Side-chain replacements in a nanobody modelled against FliT

The target is the flagellar protein FliT from Lactobacillaceae, possibly just one domain of it, and the binder is a nanobody (VHH) of 121 residues. Every structure and every effect on binding here is a computer model's estimate, and none has been measured.

Target sequence: MLSSAAISEIVDGLWLSVTSLLNETNRLKKHSRSQRDYDAVVAERVTPRLAALDELIDWLPTDRLSDAAQTRLAAIRQGMSQLKEDQHRQLDADLLKKRNLDREEGRISRHRRF

Starting design: QVQLVESGGGLVQPGGSLRLSCAASGIYIFLYDMGWYRQAPGKQRELVARSTLDGNTNYADSVKGRFTISRDNDKSTVYLQMNSLKPEDTAVYYCNIGDKYGTSGKPLDSWGQGTQVTVSS

Folding the sequences together gives this model.
Amino acid sequence: MLSSAAISEIVDGLWLSVTSLLNETNRLKKHSRSQRDYDAVVAERVTPRLAALDELIDWLPTDRLSDAAQTRLAAIRQGMSQLKEDQHRQLDADLLKKRNLDREEGRISRHRRF
Amino acid sequence: QVQLVESGGGLVQPGGSLRLSCAASGIYIFLYDMGWYRQAPGKQRELVARSTLDGNTNYADSVKGRFTISRDNDKSTVYLQMNSLKPEDTAVYYCNIGDKYGTSGKPLDSWGQGTQVTVSS
Repeated sequence: MLSSAAISEIVDGLWLSVTSLLNETNRLKKHSRSQRDYDAVVAERVTPRLAALDELIDWLPTDRLSDAAQTRLAAIRQGMSQLKEDQHRQLDADLLKKRNLDREEGRISRHRRF
Repeated sequence: QVQLVESGGGLVQPGGSLRLSCAASGIYIFLYDMGWYRQAPGKQRELVARSTLDGNTNYADSVKGRFTISRDNDKSTVYLQMNSLKPEDTAVYYCNIGDKYGTSGKPLDSWGQGTQVTVSS
């Protein structure tokens, strides 16, 4: 039987993992240049970790969590819901075109400094 | 990339009120404790108010009963309602991740420009 301290460490680790994935998907949503690139990175780096985290969260003995750990777990579950939504997100095609045009204009308009 | 932008400051007479806003992008604030900080000229930055994930709020003794922190997770925005303002509340006000539940347990290394609050007659 795991101690309360060990359970608390597991919850903290799950929180860090979920926040790391959310940060990565936020970066992908902002910077991917095509739907294909977004989908490929999500499938490689996000989807497998999401499935594993879901299993670990389901395993947790929720009746043995402290109030602080239960609050943390509620935030973790909300983060997981956001990740599941992002897993299948369709990027706005007009935004992708603008993003690529802005990148080309920024590269062209840059001035050399001394 | 996390960006926190403060607004709502201004010049107000003693006893007046202001509401500060902190618009967050690049994070989901429902994952974090959030805090308001202030720095007067020549002084160290200090925590003024904290909103924790469990719904609790904490305040510096100097502002208890006068200031109220709140948040709107859907708008990624944190607020500070400041009532009964005093000259000693004059400072630049900043928001950041709370130091207890932030990434690695501390506020972000970078701070926004803040919003100036000036309380004078």

Residues are numbered sequentially along each chain, without an antibody numbering scheme. The starting design rests on the target's helices, mainly through its CDR1 loop. The binder's Y28 lies against the target's L22 and Q82 and hydrogen-bonds to K29, while the binder's F30 covers the target's Q78 and G79. The binder's L31 touches the target's T19 and A75 and makes a backbone hydrogen bond to W15, which the binder's Y32 also leans on. From CDR3, Y101 reaches the target's R72.

Each round alters the running best and is compared with it, beginning with the starting design. All replacements are in the binder.

1. Problem: What does Y101F, in CDR3, do to the starting design? Solution: Computed binding goes up, and the variant becomes the running best. The tyrosine lies against the target's R72, whereas the phenylalanine only grazes R72 and D12. The replacement keeps the aromatic ring and removes a hydroxyl that has no hydrogen bond to the target. Shedding an unpaired polar group may help, but the lighter contacts do not themselves explain the gain.

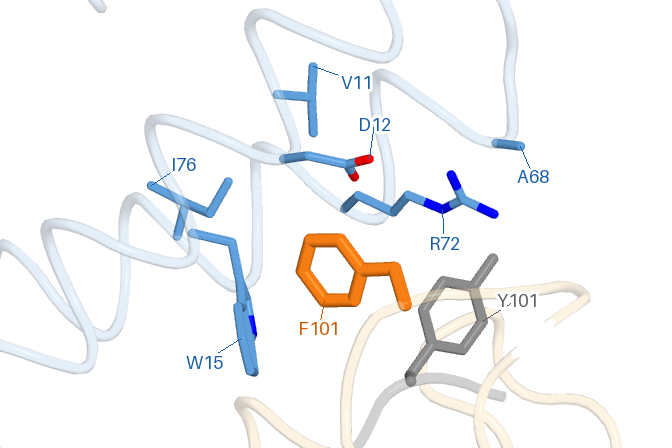
Y101F, with the old side chain in gray, the new one in orange and target residues, including D12, W15 and R72, in blue. The close-ups each come from a single predicted structure, whose polar contacts are dashed; a bond that most other predictions lack is treated as absent in the text.

2. Problem: How does the design respond to Y28I in CDR1? Solution: The predicted loss is large, and Y28 stays. In the running best, this tyrosine rests on the target's L22 and Q82 and hydrogen-bonds to N26, K29 and Q82. With isoleucine, the model cannot place the binder reliably, so there are no new contacts to read. A short, branched hydrocarbon probably lacks both the reach and the polar tip that this site calls for.

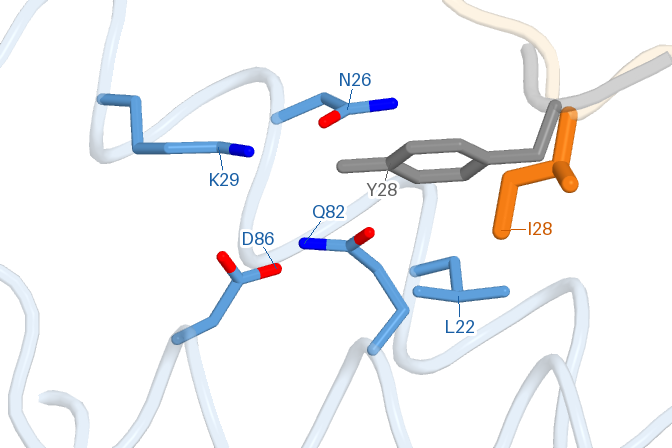
Y28I laid onto the earlier design's pose, near the target's L22, N26, K29 and Q82.

3. Problem: What follows from F30I, also in CDR1? Solution: Computed binding is essentially unchanged, and the running best keeps F30. The phenylalanine covers the target's Q78 and G79, while the isoleucine sits against A75 and Q78. The binder's Y28 picks up the target's L83 and D86, with a hydrogen bond to D86, but gives up its bond to K29. The binder's L31 also slips off the target's T19 and A75. These exchanges seem to cancel, suggesting that position 30 does not strictly need a ring.

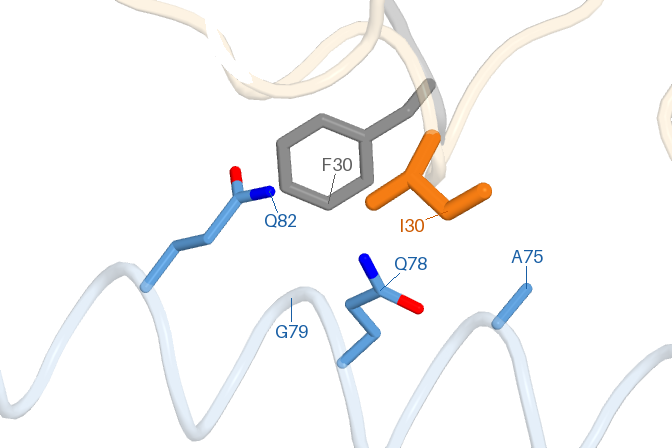
F30I beside the target's A75, Q78, G79 and Q82.

4. Problem: What happens when Y28L and Y32H are made together in CDR1? Solution: The pair is predicted to weaken binding sharply, and neither is kept. The variant has no trustworthy placement on the target. Leucine cannot make the side-chain hydrogen bonds of Y28, and histidine offers the target's W15 a smaller, more polar ring than Y32 does. Round 2 makes position 28 a likely cause, but the shares of the two replacements cannot be separated.

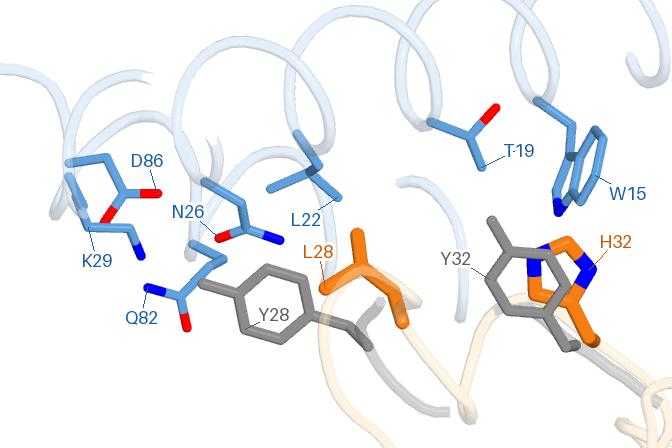
Y28L and Y32H laid onto the earlier design's pose, with the target's W15, L22, N26 and K29.

5. Problem: Where does Y28R take the design? Solution: Computed binding falls steeply, so the tyrosine remains. Once more the model finds no dependable arrangement for the complex. Arginine is long and can donate hydrogen bonds, but it lacks the aromatic ring that lies on the target's L22, and it could bring a positive charge close to K29. Length and polarity alone appear insufficient here.

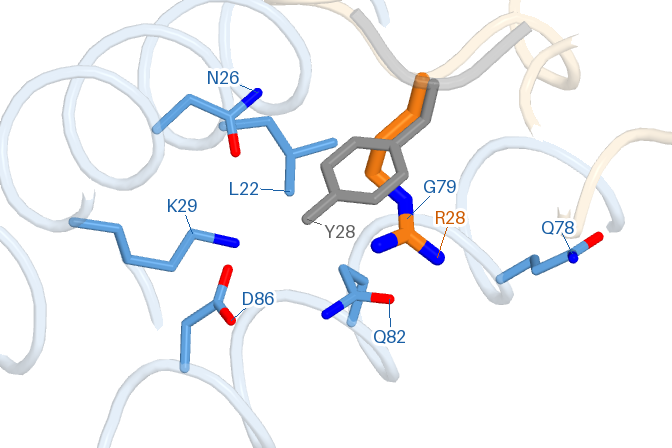
Y28R laid onto the earlier design's pose, among the target's L22, K29, Q82 and D86.

6. Problem: What is the effect of L31M in CDR1? Solution: It brings a predicted gain and joins Y101F in the running best. The methionine retains the backbone hydrogen bond to the target's W15 and the contacts with T19 and A75. It also nestles against W15, V18, L22 and I76, and the binder's Y28 settles onto the target's N26. A longer, unbranched, flexible side chain probably fills this largely hydrophobic space between helices better than leucine does.

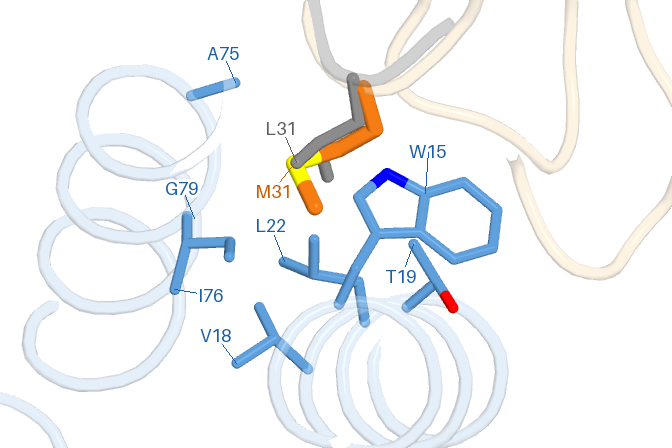
L31M among the target's W15, V18, T19, L22, A75 and I76.

7. Problem: How does T103S, in CDR3, affect the design? Solution: The prediction hardly moves, and the replacement is not adopted in this round. Neither threonine nor serine stays in contact with the target. Removing a methyl group away from the interface, while keeping the hydroxyl, plausibly matters little.

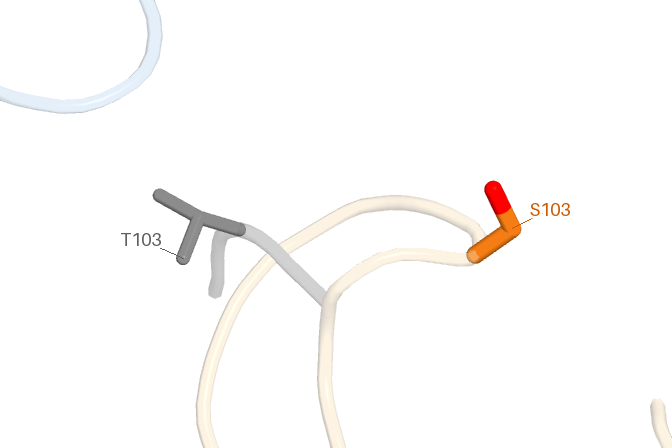
T103S, with the old binder laid onto the new pose and no target residue close enough to be drawn.

8. Problem: What comes of I27V in CDR1? Solution: There is no appreciable change in computed binding, so I27 stays. Both side chains are branched and hydrophobic, and both merely brush the target's N26. The binder's F101 gains contact with the target's D12, to no evident benefit. Position 27 seems peripheral enough to tolerate a small trim.

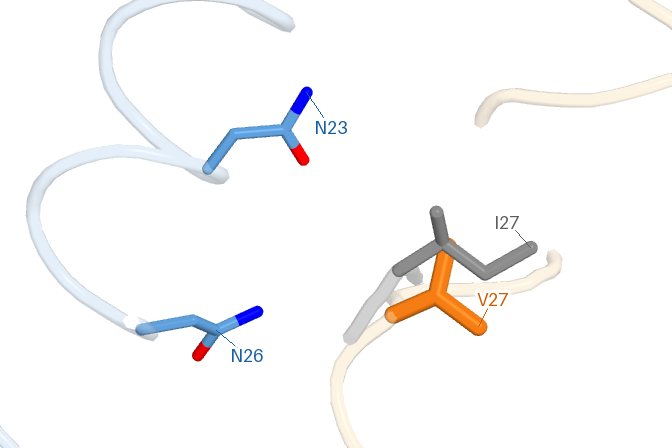
I27V near the target's N23 and N26.

9. Problem: How does the design fare with Y28D in CDR1 and D54L in CDR2? Solution: Together they give a large predicted loss, and both are discarded. The position of the binder becomes too uncertain to yield contacts. Aspartate might in principle pair with the target's K29, but it is much shorter than tyrosine and has no ring to cover L22, N26 and Q82. The binder's D54 only skims the target's T71 beforehand. Earlier rounds point toward position 28, though a contribution from D54L cannot be excluded.

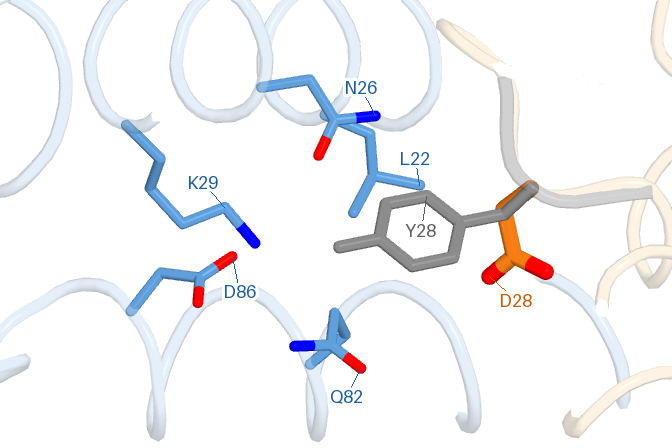
Y28D laid onto the earlier design's pose, with the target's L22, N26, K29 and Q82.

10. Problem: What does Y32S change in CDR1? Solution: Binding is predicted to weaken greatly, and the running best retains Y32. The tyrosine presses against the target's W15, whereas the serine hardly reaches it. Tryptophan presents a broad, flat surface, and a small polar side chain probably leaves too much of it uncovered. This also raises the possibility that Y32H contributes to the loss in round 4.

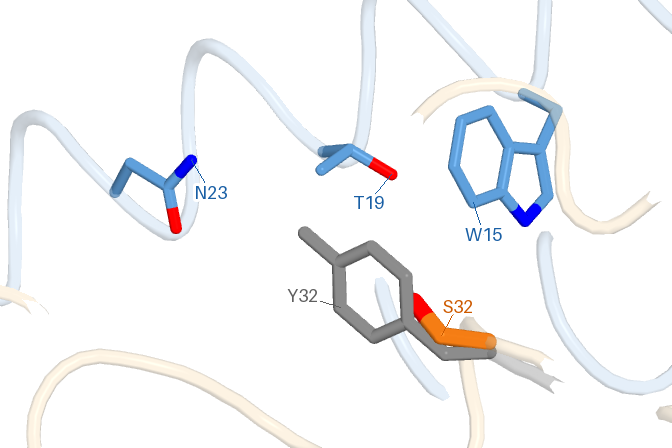
Y32S beside the target's W15, T19 and N23.

11. Problem: What is the result of L53Y in CDR2? Solution: Computed binding drops a long way, so L53 is kept. The leucine lightly touches the target's W15, T71 and A75, and the tyrosine sits more firmly on T71 and A75. The binder's D99 also gains a salt bridge to the target's R72. However, the binder's Y28 moves onto the target's N23, bonding to it through backbone, and loses its hydrogen bonds to N26 and K29 and its contact with Q82. The bulkier ring seems to shift the binder, buying local contact at the expense of a more valuable site.

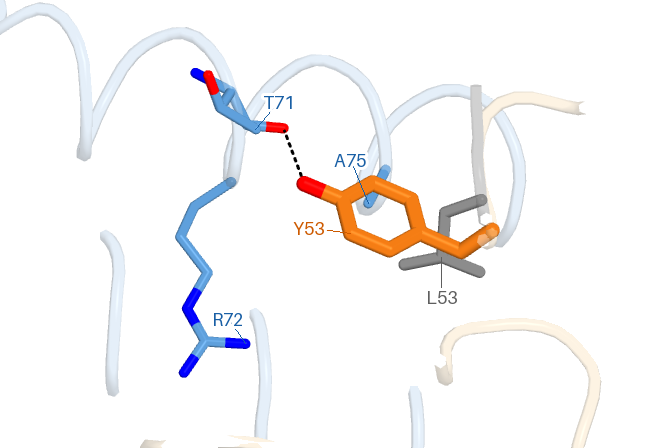
L53Y near the target's T71, R72 and A75, with the old binder laid onto the new pose.

12. Problem: What happens with D54Y, the next position along CDR2? Solution: The outcome is a predicted loss, and D54 stays. The aspartate's faint contact with the target's T71 becomes a fuller one with tyrosine, which does not account for the decline. Aspartate often stabilizes tight turns, so it may be supporting the shape of the loop.

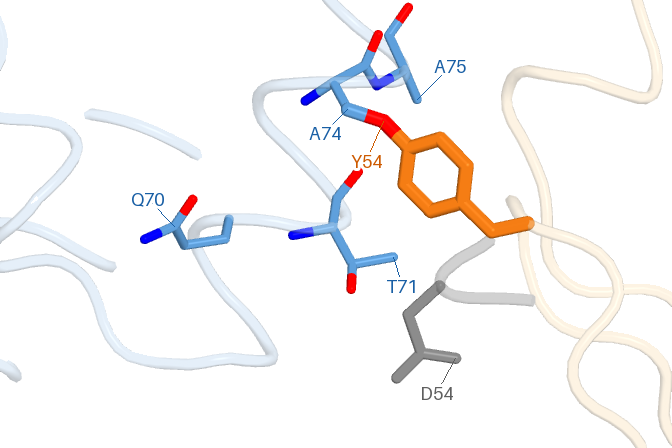
D54Y near the target's Q70, T71, A74 and A75, with the old binder laid onto the new pose.

13. Problem: What do G26E in CDR1 and T103S in CDR3 do in combination? Solution: They are predicted to strengthen binding, and both enter the running best. The glycine only grazes the target's N23 and N26, while the glutamate makes a backbone hydrogen bond to N26. The binder's S25 gains a backbone bond to the same asparagine, and the binder's Y28 loses its own bond to it. Position 103 remains clear of the target. Since T103S alone has no clear effect in round 7, G26E is the likelier source of the gain. With the new bonds involving backbone, it may act by steadying a stretch that glycine leaves flexible.

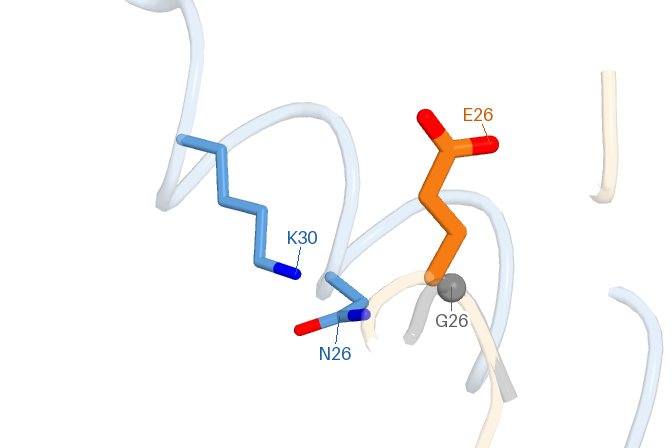
G26E beside the target's N26 and K30.

14. Problem: How does K100Y, in CDR3, alter the picture? Solution: Computed binding rises, and the replacement is carried forward. The lysine scarcely meets the target's R72, which shares its positive charge. The tyrosine lies against the target's D12, W15 and R72 and hydrogen-bonds to D12 and R72, while the binder's L53 closes onto the target's A75. A neutral ring with a hydroxyl probably suits this mixed patch, since it can cover flat side chains and bond to either an acid or a base.

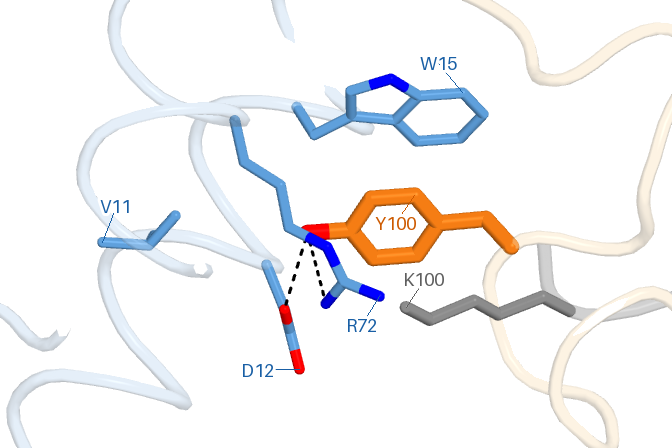
K100Y among the target's V11, D12, W15 and R72.

15. Problem: What is the consequence of G102P in CDR3? Solution: Computed binding goes down, and the glycine is retained. G102 has no lasting contact with the target, and proline just brushes D12. The binder's Y100 gains a backbone hydrogen bond to the target's R72, but the binder's L53 loses its hold on the target's A75. Proline restricts the backbone far more than glycine, so it may force a less suitable loop shape.

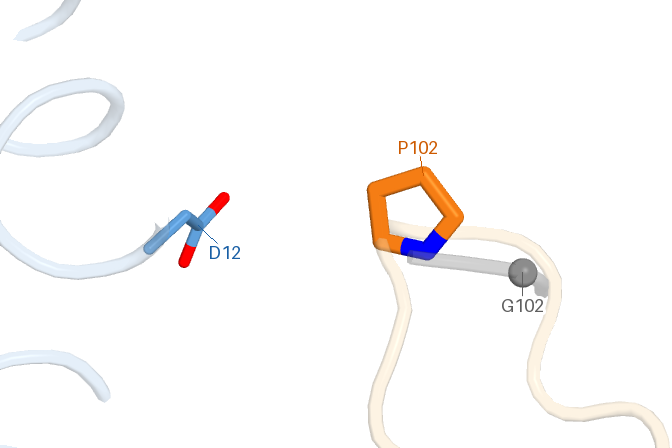
G102P near the target's D12, with the old binder laid onto the new pose.

16. Problem: What does D99S do in CDR3? Solution: A large predicted loss follows, and D99 is left in place. Neither residue holds a contact with the target. Elsewhere, the binder's M31 and F101 actually gain contact, with the target's V18 and W15 respectively, so the contacts leave the loss unexplained. The aspartate may organize the loop from within, or its charge may complement the target's R72 at a distance.

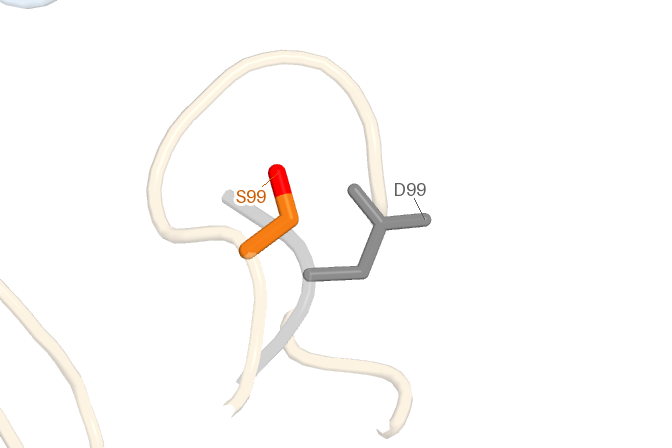
D99S, with no target residue close enough to be drawn.

The best design overall comes from round 14 and carries G26E, L31M, K100Y, Y101F and T103S. Its predicted gain over the start is large, and the model is confident about its interface.

Final design: QVQLVESGGGLVQPGGSLRLSCAASEIYIFMYDMGWYRQAPGKQRELVARSTLDGNTNYADSVKGRFTISRDNDKSTVYLQMNSLKPEDTAVYYCNIGDYFGSSGKPLDSWGQGTQVTVSS

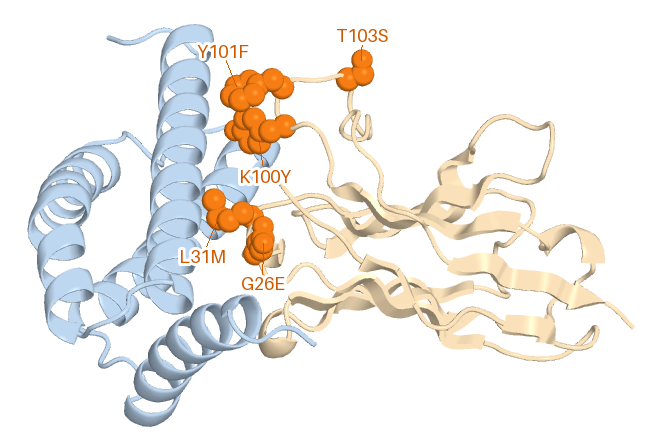
The whole final complex, with the target in pale blue, the binder in pale orange and the side chains that differ from the start as orange spheres.

The predictions favor a binder that grips this helical face with CDR1 and extends the grip with CDR3. Position 28 is best left as tyrosine, with its ring on the target's L22, N26 and Q82 and a hydrogen bond to K29. The target's W15 draws together a flexible hydrophobic methionine at binder position 31, an aromatic ring at 32 and a tyrosine at 100, which also bonds to the target's D12 and R72. Phenylalanine is preferred to tyrosine at 101, where it ends up against the target's D12 and L16. At the other edge, the binder's S25 and E26 make backbone hydrogen bonds to the target's N26, and S25 also bonds to K30. Position 30 accepts phenylalanine or isoleucine, and positions 27 and 103 tolerate the small trims tried.

The predictions argue against giving up the ring at 28 or 32, putting tyrosine at 53 or 54, placing proline at 102, or exchanging D99 for serine. Added contact does not always improve computed binding to this target, and a residue that stays out of contact can still be worth keeping.